The target is ribosomal-protein-alanine N-acetyltransferase from Thermoprotei.

Target sequence: MPPTYQGLGITYSMNAGEAISCSGNPPEDLLNEIYGVELTCFKDPYPPRLLLYYVRLAPDLFIVCRSGEKIVGYAIGVIENYGRTGHVVSICVHKDHRRKGVGRILMETLEKLFIEKGAIEAKLEVRVSNEPAINLYRSMGYTIANIYHSYYSDGEDAYIMIKSLSKTRNVSPRYIS

Starting minibinder sequence: DDDIVPLYSRFLKPISNEGVVAYKVGNRAIVFLKSDMDDELLEDLARSIMRQYKVESVRFVKSNGEIVEIR

Structure prediction before any mutation:
């Protein structure tokens, strides 16, 4: 069996009783399996060396979700803008596991981590044609802030969507901003 | 005399912590790196950029000032 993940190890109960376990810090020897999931998501997938770069850059923000021993999705986050912005660099749910809430779990996991690291904003890019993803992000509080033309390798534009990461509980206002 | 056009790409995100750090100038892309990357990864990124923006070369400017140009 592959080594156990380091990191959070959060387990979710999904619709229909399926348990999904998500954690950061994937071992580097898992990258071929992650690349297999990547291939189901993108016509122009990240090459394995770029996935490796992200694992090394921010390993605790590289989230992998499993159902049993099978990887069902991953997401990559980075902290940008002097700590203010959590950027969802990539998110991918294996084609055979979609519409079961895995995408929402990946996003919520990254958002919690962004907040823990002090980010006040989350940001992502999405194909302007990807209505299901856009609808998901809107339901999570994201709004369209900009368009980047020809962002994808086939020439499609991306919406830039952003969300304010408000405090997760009431705390007294402070100097910090 | 060529315009300087900012580049945004799904493949350029690992390069920037400060917004747009890549430009197209004529038939060349110029990319400013914030982190060290190995040469094989730079070749992968360059091929993606050249395909997407139809440029003839990509010039990477490393954080230490070193320049790597890929055609």
């Amino acid at each position: 069996m592959p080594p156990t993940y380091q990191g959070l190890g959060i387990t979710y109960s999904m619709n229909a009783g399926e348990a999904i376990s998500c954690s950061g810090n994937p071992p580097e020897d898992l990258l071929n399996e992650i690349y297999g999931v990547e291939l189901t998501c993108f016509k122009d997938p990240y090459p394995p060396r770029l996935l490796l770069y992200y694992v090394r850059l921010a390993p605790d923000l590289f989230i992998v979700c499993r159902s049993g021993e099978k990887i069902v999705g991953y997401a990559i986050g980075v902290i940008e803008n002097y700590g203010r912005t959590g950027h969802v660099v990539s998110i991918c749910v294996h084609k055979d596991h979609r519409r079961k809430g895995v995408g929402r779990i990946l996003m919520e996991t990254l958002e919690k981590l962004f907040i823990e690291k002090g980010a006040i904003e989350a940001k992502l890019e999405v194909r302007v044609s990807n209505e299901p993803a856009i609808n998901l992000y809107r339901s999570m509080g994201y709004t369209i802030a900009n368009i980047y033309h020809s962002y994808y390798s086939d020439g499609e534009d991306a919406y830039i969507m952003i969300k304010s990461l408000s405090k997760t509980r009431n705390v007294s206002p402070r100097y910090i901003s | 005399d060529d315009d300087i056009v900012p580049l945004y790409s799904r493949f350029l995100k690992p390069i920037s912590n400060e917004g747009v750090v890549a430009y197209k100038v004529g038939n060349r892309a110029i990319v400013f790196l914030k982190s060290d990357m190995d040469d094989e990864l730079l070749e992968d990124l360059a091929r993606s950029i050249m395909r997407q923006y139809k440029v003839e070369s990509v010039r990477f400017v490393k954080s230490n000032g070193e320049i790597v140009e890929i055609r």

Every structure and every effect on binding described here is a computational prediction, not a measurement.

## Round 1: Asp44

Changing the binder's aspartate 44 to serine is predicted to be strongly deleterious. In the parent sequence, this helix residue rests against the target's Pro47. With serine, the binder cannot be placed reliably on the target. Losing the negative charge may matter, since the target's Arg49 is close by.

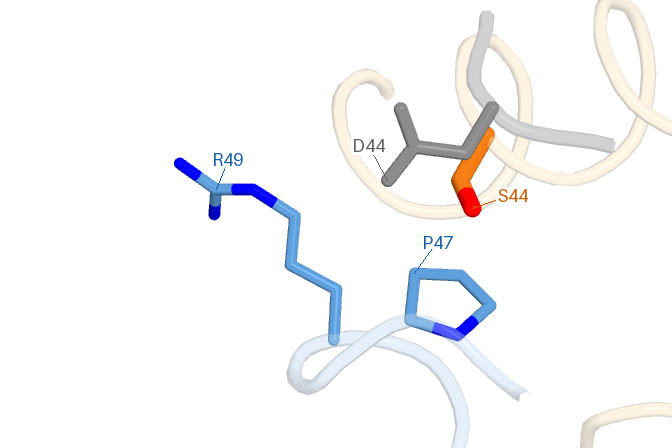
Aspartate 44 to serine, overlaid on the parent pose near target Pro47 and Arg49, with the old side chain gray, the new one orange and target residues blue. These views use one predicted model apiece and draw its polar contacts as dashes; the discussion ignores those that don't recur across predictions.

## Round 2: Ser9

With serine 9 to leucine, the design ranks worse. The serine, in a binder loop, only grazes the target's Tyr151, and leucine finds no lasting partner. The pose shifts: binder Arg10 comes off target Tyr152, and binder Gln52 loses its hydrogen bonds to the backbone of target Ser150 and Tyr151. The extra bulk seems to disturb contacts that other residues make.

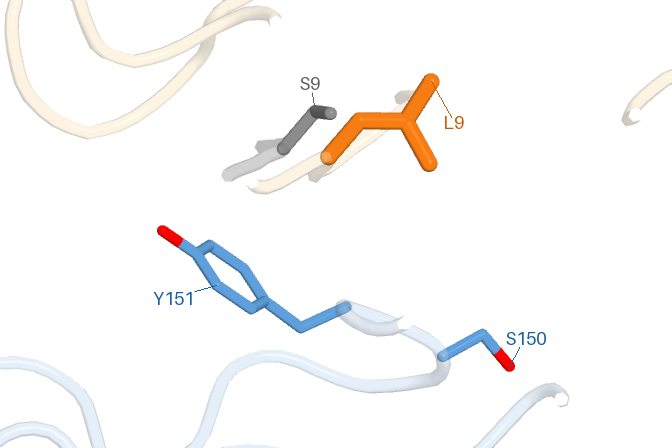
Serine 9 to leucine, beside target Ser150 and Tyr151.

## Round 3: Arg10

Arginine 10 to tyrosine is expected to give a much weaker binder. This loop arginine forms a salt bridge with the target's Glu38, hydrogen-bonds to its Ser90 and Asp44 backbone, and lies against its Phe42, Tyr46, Tyr151 and Tyr152. The arginine's own backbone also bonds to target Tyr46 and Tyr151.

The variant has no dependable pose. An acidic, aromatic-lined site suits a long cationic side chain, and a neutral ring probably cannot stand in for it.

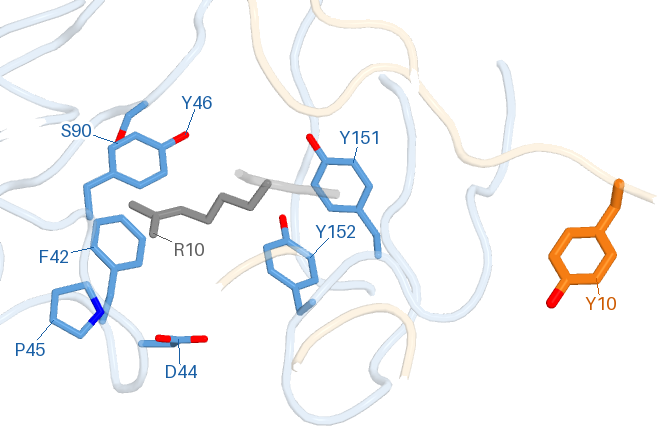
Arginine 10 to tyrosine, overlaid on the parent pose among target Phe42, Tyr46, Ser90, Tyr151 and Tyr152.

## Round 4: Phe11

Next comes phenylalanine 11 to aspartate, which ranks far worse. From the same binder loop, the phenyl ring covers the target's Asp44, Tyr46 and Pro47. No convincing complex emerges with aspartate, likely because it removes that nonpolar cover and brings a negative charge close to the target's own aspartate.

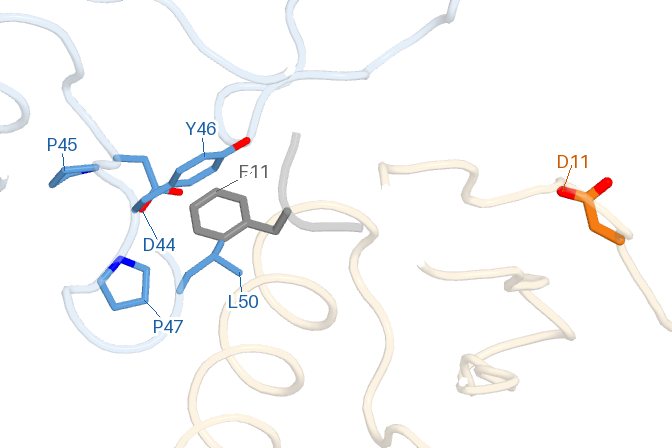
Phenylalanine 11 to aspartate, overlaid on the parent pose near target Asp44, Tyr46 and Pro47.

## Round 5: Asn17

Asparagine 17 to lysine is predicted to be highly deleterious. This binder loop residue only brushes the target's Glu80 and Asn81, yet the variant's placement becomes uncertain. Such light contacts do not explain so large an effect.

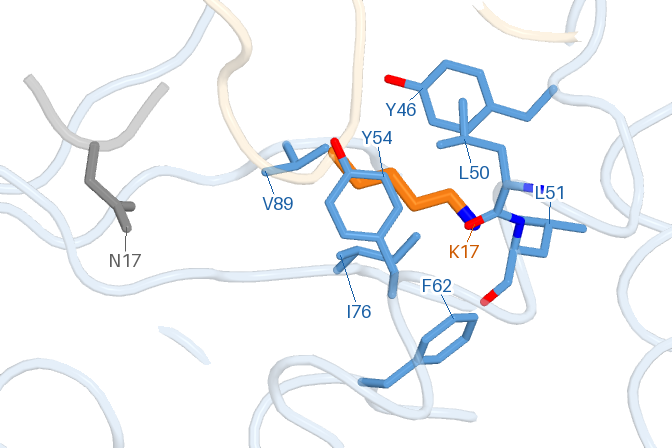
Asparagine 17 to lysine, overlaid on the parent pose, with target Tyr46, Leu50, Tyr54 and Val89.

## Round 6: Asn17 again

Taking asparagine 17 to phenylalanine makes the design rank far worse. Again, a light touch on target Glu80 and Asn81 gives way to an unresolved pose. Since a charged chain and an aromatic ring fare alike, the asparagine may be needed for its small size or for shaping the loop.

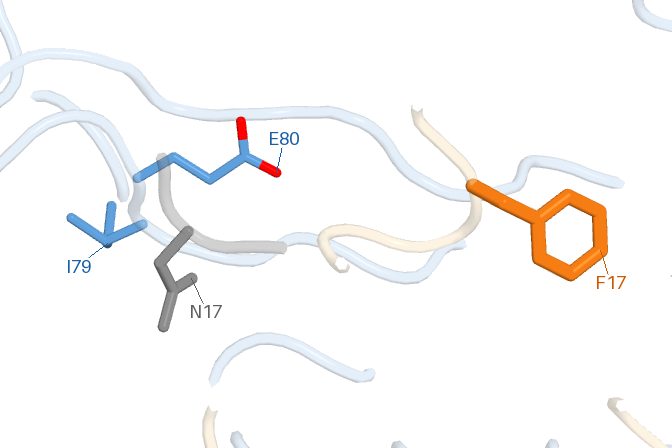
Asparagine 17 to phenylalanine, overlaid on the parent pose near target Ile79 and Glu80.

## Round 7: Glu18

A much weaker binder is expected from glutamate 18 to serine. The glutamate sits in a binder loop and makes only glancing contact with the target's Tyr82, while the serine variant has no reliable placement. The contacts leave the cause unclear.

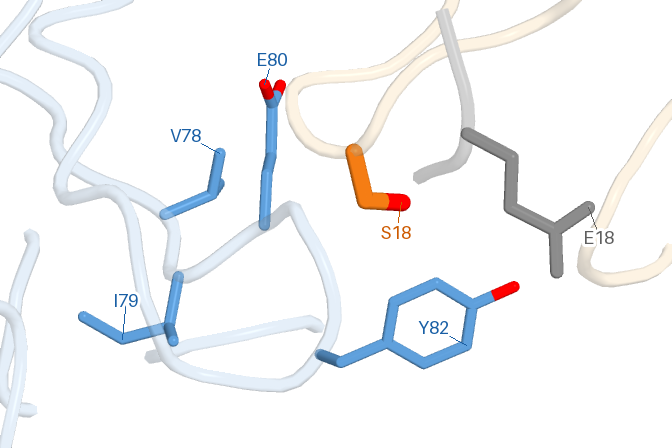
Glutamate 18 to serine, overlaid on the parent pose near target Glu80 and Tyr82.

## Round 8: Glu40

The substitution of glutamate 40 to arginine ranks far worse. In the parent, this residue on the binder's helix lies against the target's Arg49. Reversing its charge would set like charges side by side, a plausible reason why no credible pose is found.

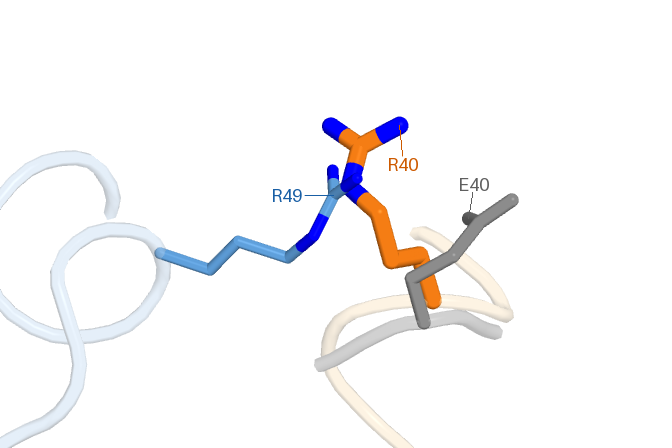
Glutamate 40 to arginine, overlaid on the parent pose beside target Arg49.

## Round 9: Tyr8

Tyrosine 8 to lysine is predicted to be severely deleterious. The binder's loop tyrosine nestles against the target's Tyr148 and Tyr151, and with lysine the complex is no longer well defined. A flexible, charged chain is probably a poor replacement for a flat ring among other rings.

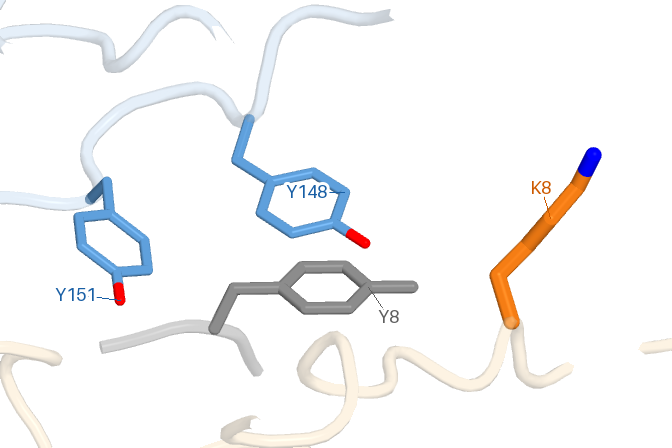
Tyrosine 8 to lysine, overlaid on the parent pose near target Tyr148 and Tyr151.

## Round 10: Asp44 again

With the binder's aspartate 44 to glutamine, the design is expected to be a far weaker binder. The parent's contact with target Pro47 gives way to an uncertain pose, as it does with serine. One replacement is shorter and the other longer, but both are neutral, which suggests that the charge matters. The starting sequence is still the parent.

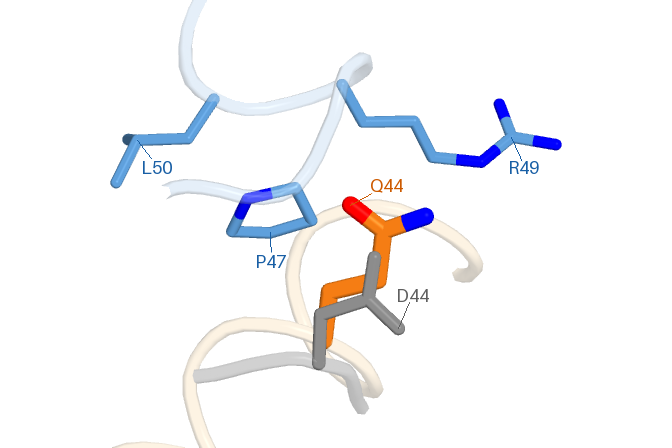
Aspartate 44 to glutamine, overlaid on the parent pose near target Pro47, Arg49 and Leu50.

## Round 11: Lys13

Lysine 13 to serine is predicted to be beneficial. The loop lysine lies along the target's His87, Val89 and Tyr151, with a salt bridge to Glu125 and hydrogen bonds to Tyr151 and the Val89 backbone. Serine only skims target His87, Glu125 and Tyr151, while binder Phe11 gains contact with target Pro45.

The contacts alone would not suggest a gain. Perhaps the long, charged lysine is costly to fit here and serine lets the loop settle. This variant becomes the parent sequence.

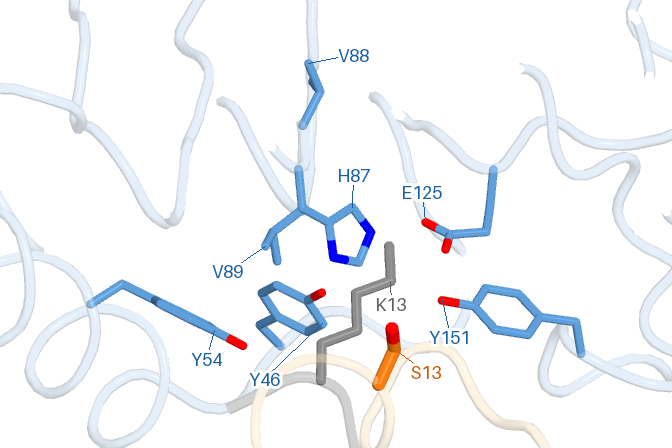
Lysine 13 to serine, among target His87, Val89, Glu125 and Tyr151.

## Round 12: Pro14

Changing proline 14 to glycine is expected to make a stronger binder. The proline leans on the target's Tyr54 and Val89, whereas glycine hydrogen-bonds to Tyr54 through its backbone. Binder Ser13 now bonds to target Tyr151 and binder Ile15 reaches target Tyr53, although Phe11 gives up its contact with target Pro45.

Glycine has a backbone NH and a flexibility that proline lacks, which may let this loop follow the target more closely. The substitution joins Ser13 in the parent sequence.

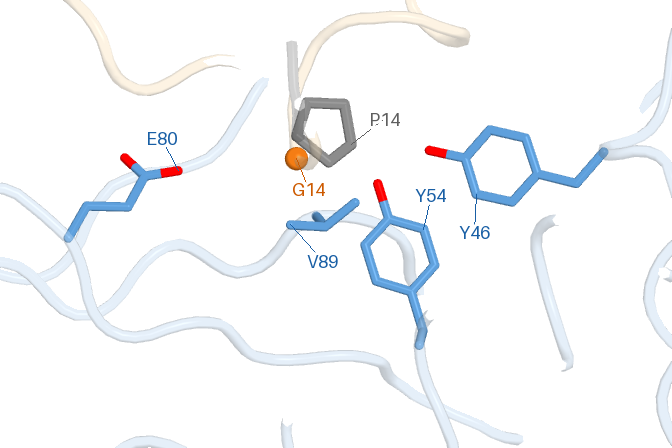
Proline 14 to glycine, near target Tyr54 and Val89.

## Round 13: Lys24

The design ranks better with lysine 24 to arginine. The position lies on a binder strand, and neither side chain keeps any contact with the target. The contacts offer no explanation, though an indirect effect on the binder's fold is possible. Arg24 is carried forward with Ser13 and Gly14.

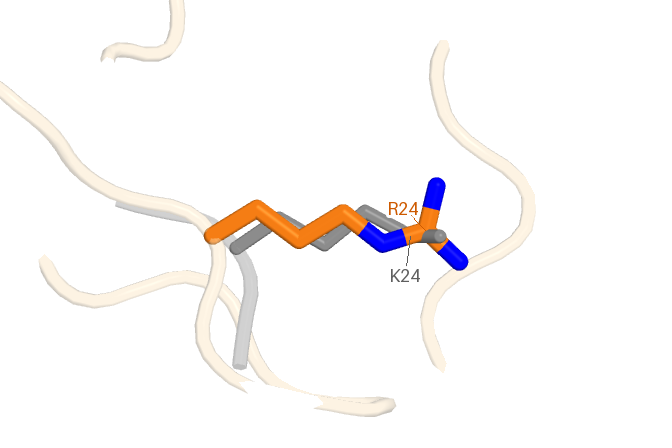
Lysine 24 to arginine, with no target residue near enough to be drawn.

## Round 14: Phe11 again

Phenylalanine 11 to tryptophan is predicted to be deleterious. The larger ring keeps target Tyr46 and Pro47, adds Pro45 and hydrogen-bonds to the target's Asp44 backbone. Binder Glu40 also gains a salt bridge with target Arg49. However, binder Leu45 leaves target Leu50, and binder Tyr53 loses its bond to the target's Ser150 backbone.

Tryptophan preserves a pose where aspartate does not, so the site appears to want a ring, but one small enough to leave the binder's helix seated.

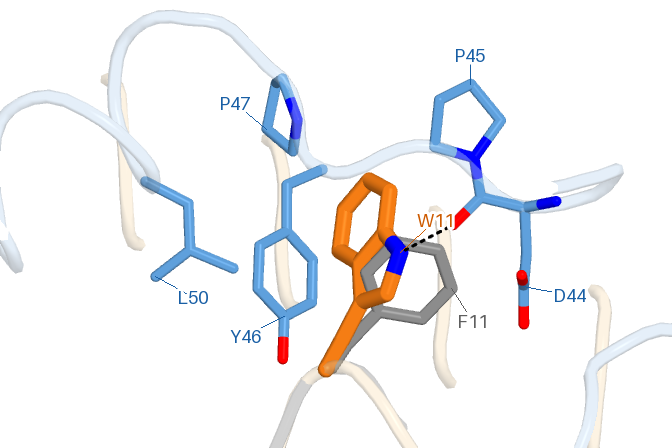
Phenylalanine 11 to tryptophan, against target Asp44, Pro45, Tyr46 and Pro47.

## Round 15: Gln52

Glutamine 52 to arginine ranks far worse. From the binder's helix, the glutamine hydrogen-bonds to the backbone of target Ser150, Tyr151 and Tyr152 and rests on Ser153. Arginine keeps only the bonds to Ser150 and Tyr152.

Binder Glu40 gains a salt bridge with target Arg49, but the binder's loop loosens: Phe11 comes off target Tyr46, Ser13 loses a hydrogen bond to target Glu125, and Gly14 loses its bond to target Tyr54. An amide can both donate and accept hydrogen bonds, so it probably matches this exposed backbone better than the longer arginine, which only donates.

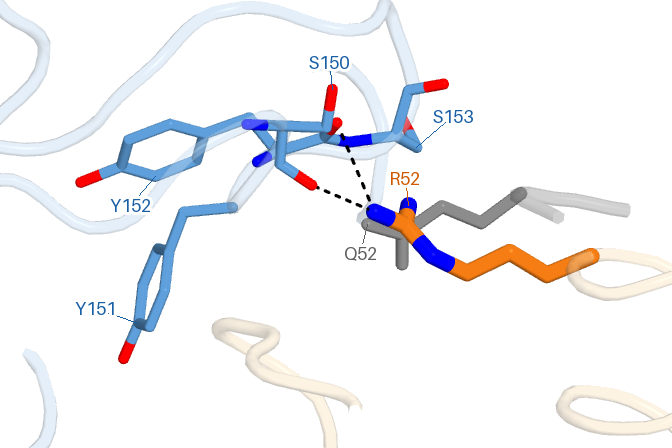
Glutamine 52 to arginine, beside target Ser150, Tyr151, Tyr152 and Ser153.

## Round 16: Ser9 again

Serine 9 to tyrosine is expected to yield a much weaker binder. Where serine grazes target Tyr151, the ring adds only faint contact with target Asp44 and Ser153. Salt bridges appear from binder Lys34 to target Glu80 and from binder Glu40 to target Arg49. Meanwhile, binder Asp44 and Leu45 part from target Pro47 and Leu50, and binder Gln52 loses its bond to the target's Tyr151 backbone. As with leucine, bulk here seems to unsettle the helix.

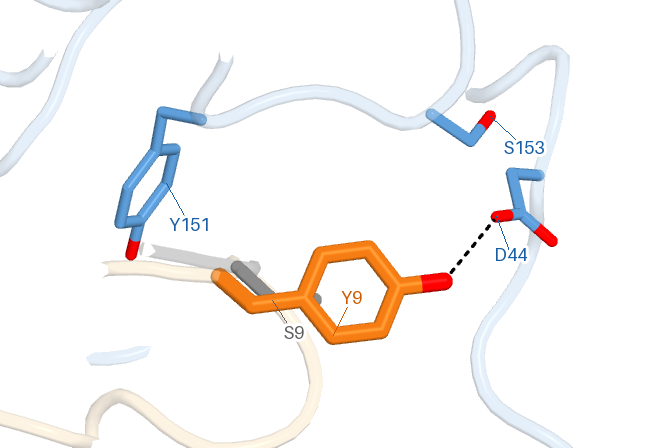
Serine 9 to tyrosine, near target Asp44, Tyr151 and Ser153.

## What this target wants

The best design combines lysine 13 to serine, proline 14 to glycine and lysine 24 to arginine. It ranks far better than the start and has a confidently predicted interface.

Final sequence: DDDIVPLYSRFLSGISNEGVVAYRVGNRAIVFLKSDMDDELLEDLARSIMRQYKVESVRFVKSNGEIVEIR

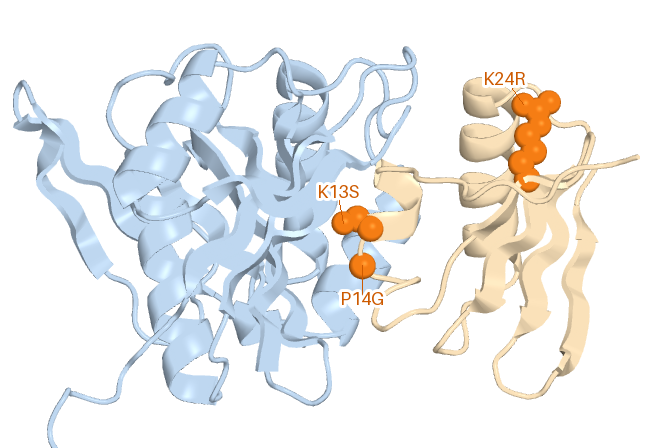
The whole final complex, with the target pale blue, the binder pale orange and side chains that differ from the start as orange spheres.

In the binder's loop, the predictions favor Arg10 reaching toward target Glu38, flanked by aromatics: Tyr8 against target Tyr148 and Tyr151, and Phe11 over target Tyr46 and Pro47. They also favor small residues at 9, 13 and 14. In the final design, Ser13 hydrogen-bonds to target His87, Glu125 and Tyr151, and the Gly14 backbone to target Tyr54. Binder Asn17, Glu18 and Arg24 are preferred for less clear reasons, though Glu18 ends up against target Glu80 and Asn81.

On the binder's helix, the predictions favor acidic residues at 40 and 44 beside target Arg49, with Asp44 forming a salt bridge in the final design, and glutamine at 52 for the target's backbone from Ser150 to Tyr152. Binder Leu41 and Leu45, never varied, supply nonpolar contact with target Leu50.

The changes to avoid, by these predictions, are bulk at binder positions 9 and 17, charged replacements for the aromatic rings, loss of the acids facing Arg49, and larger side chains that gain a local contact while loosening the rest of the interface.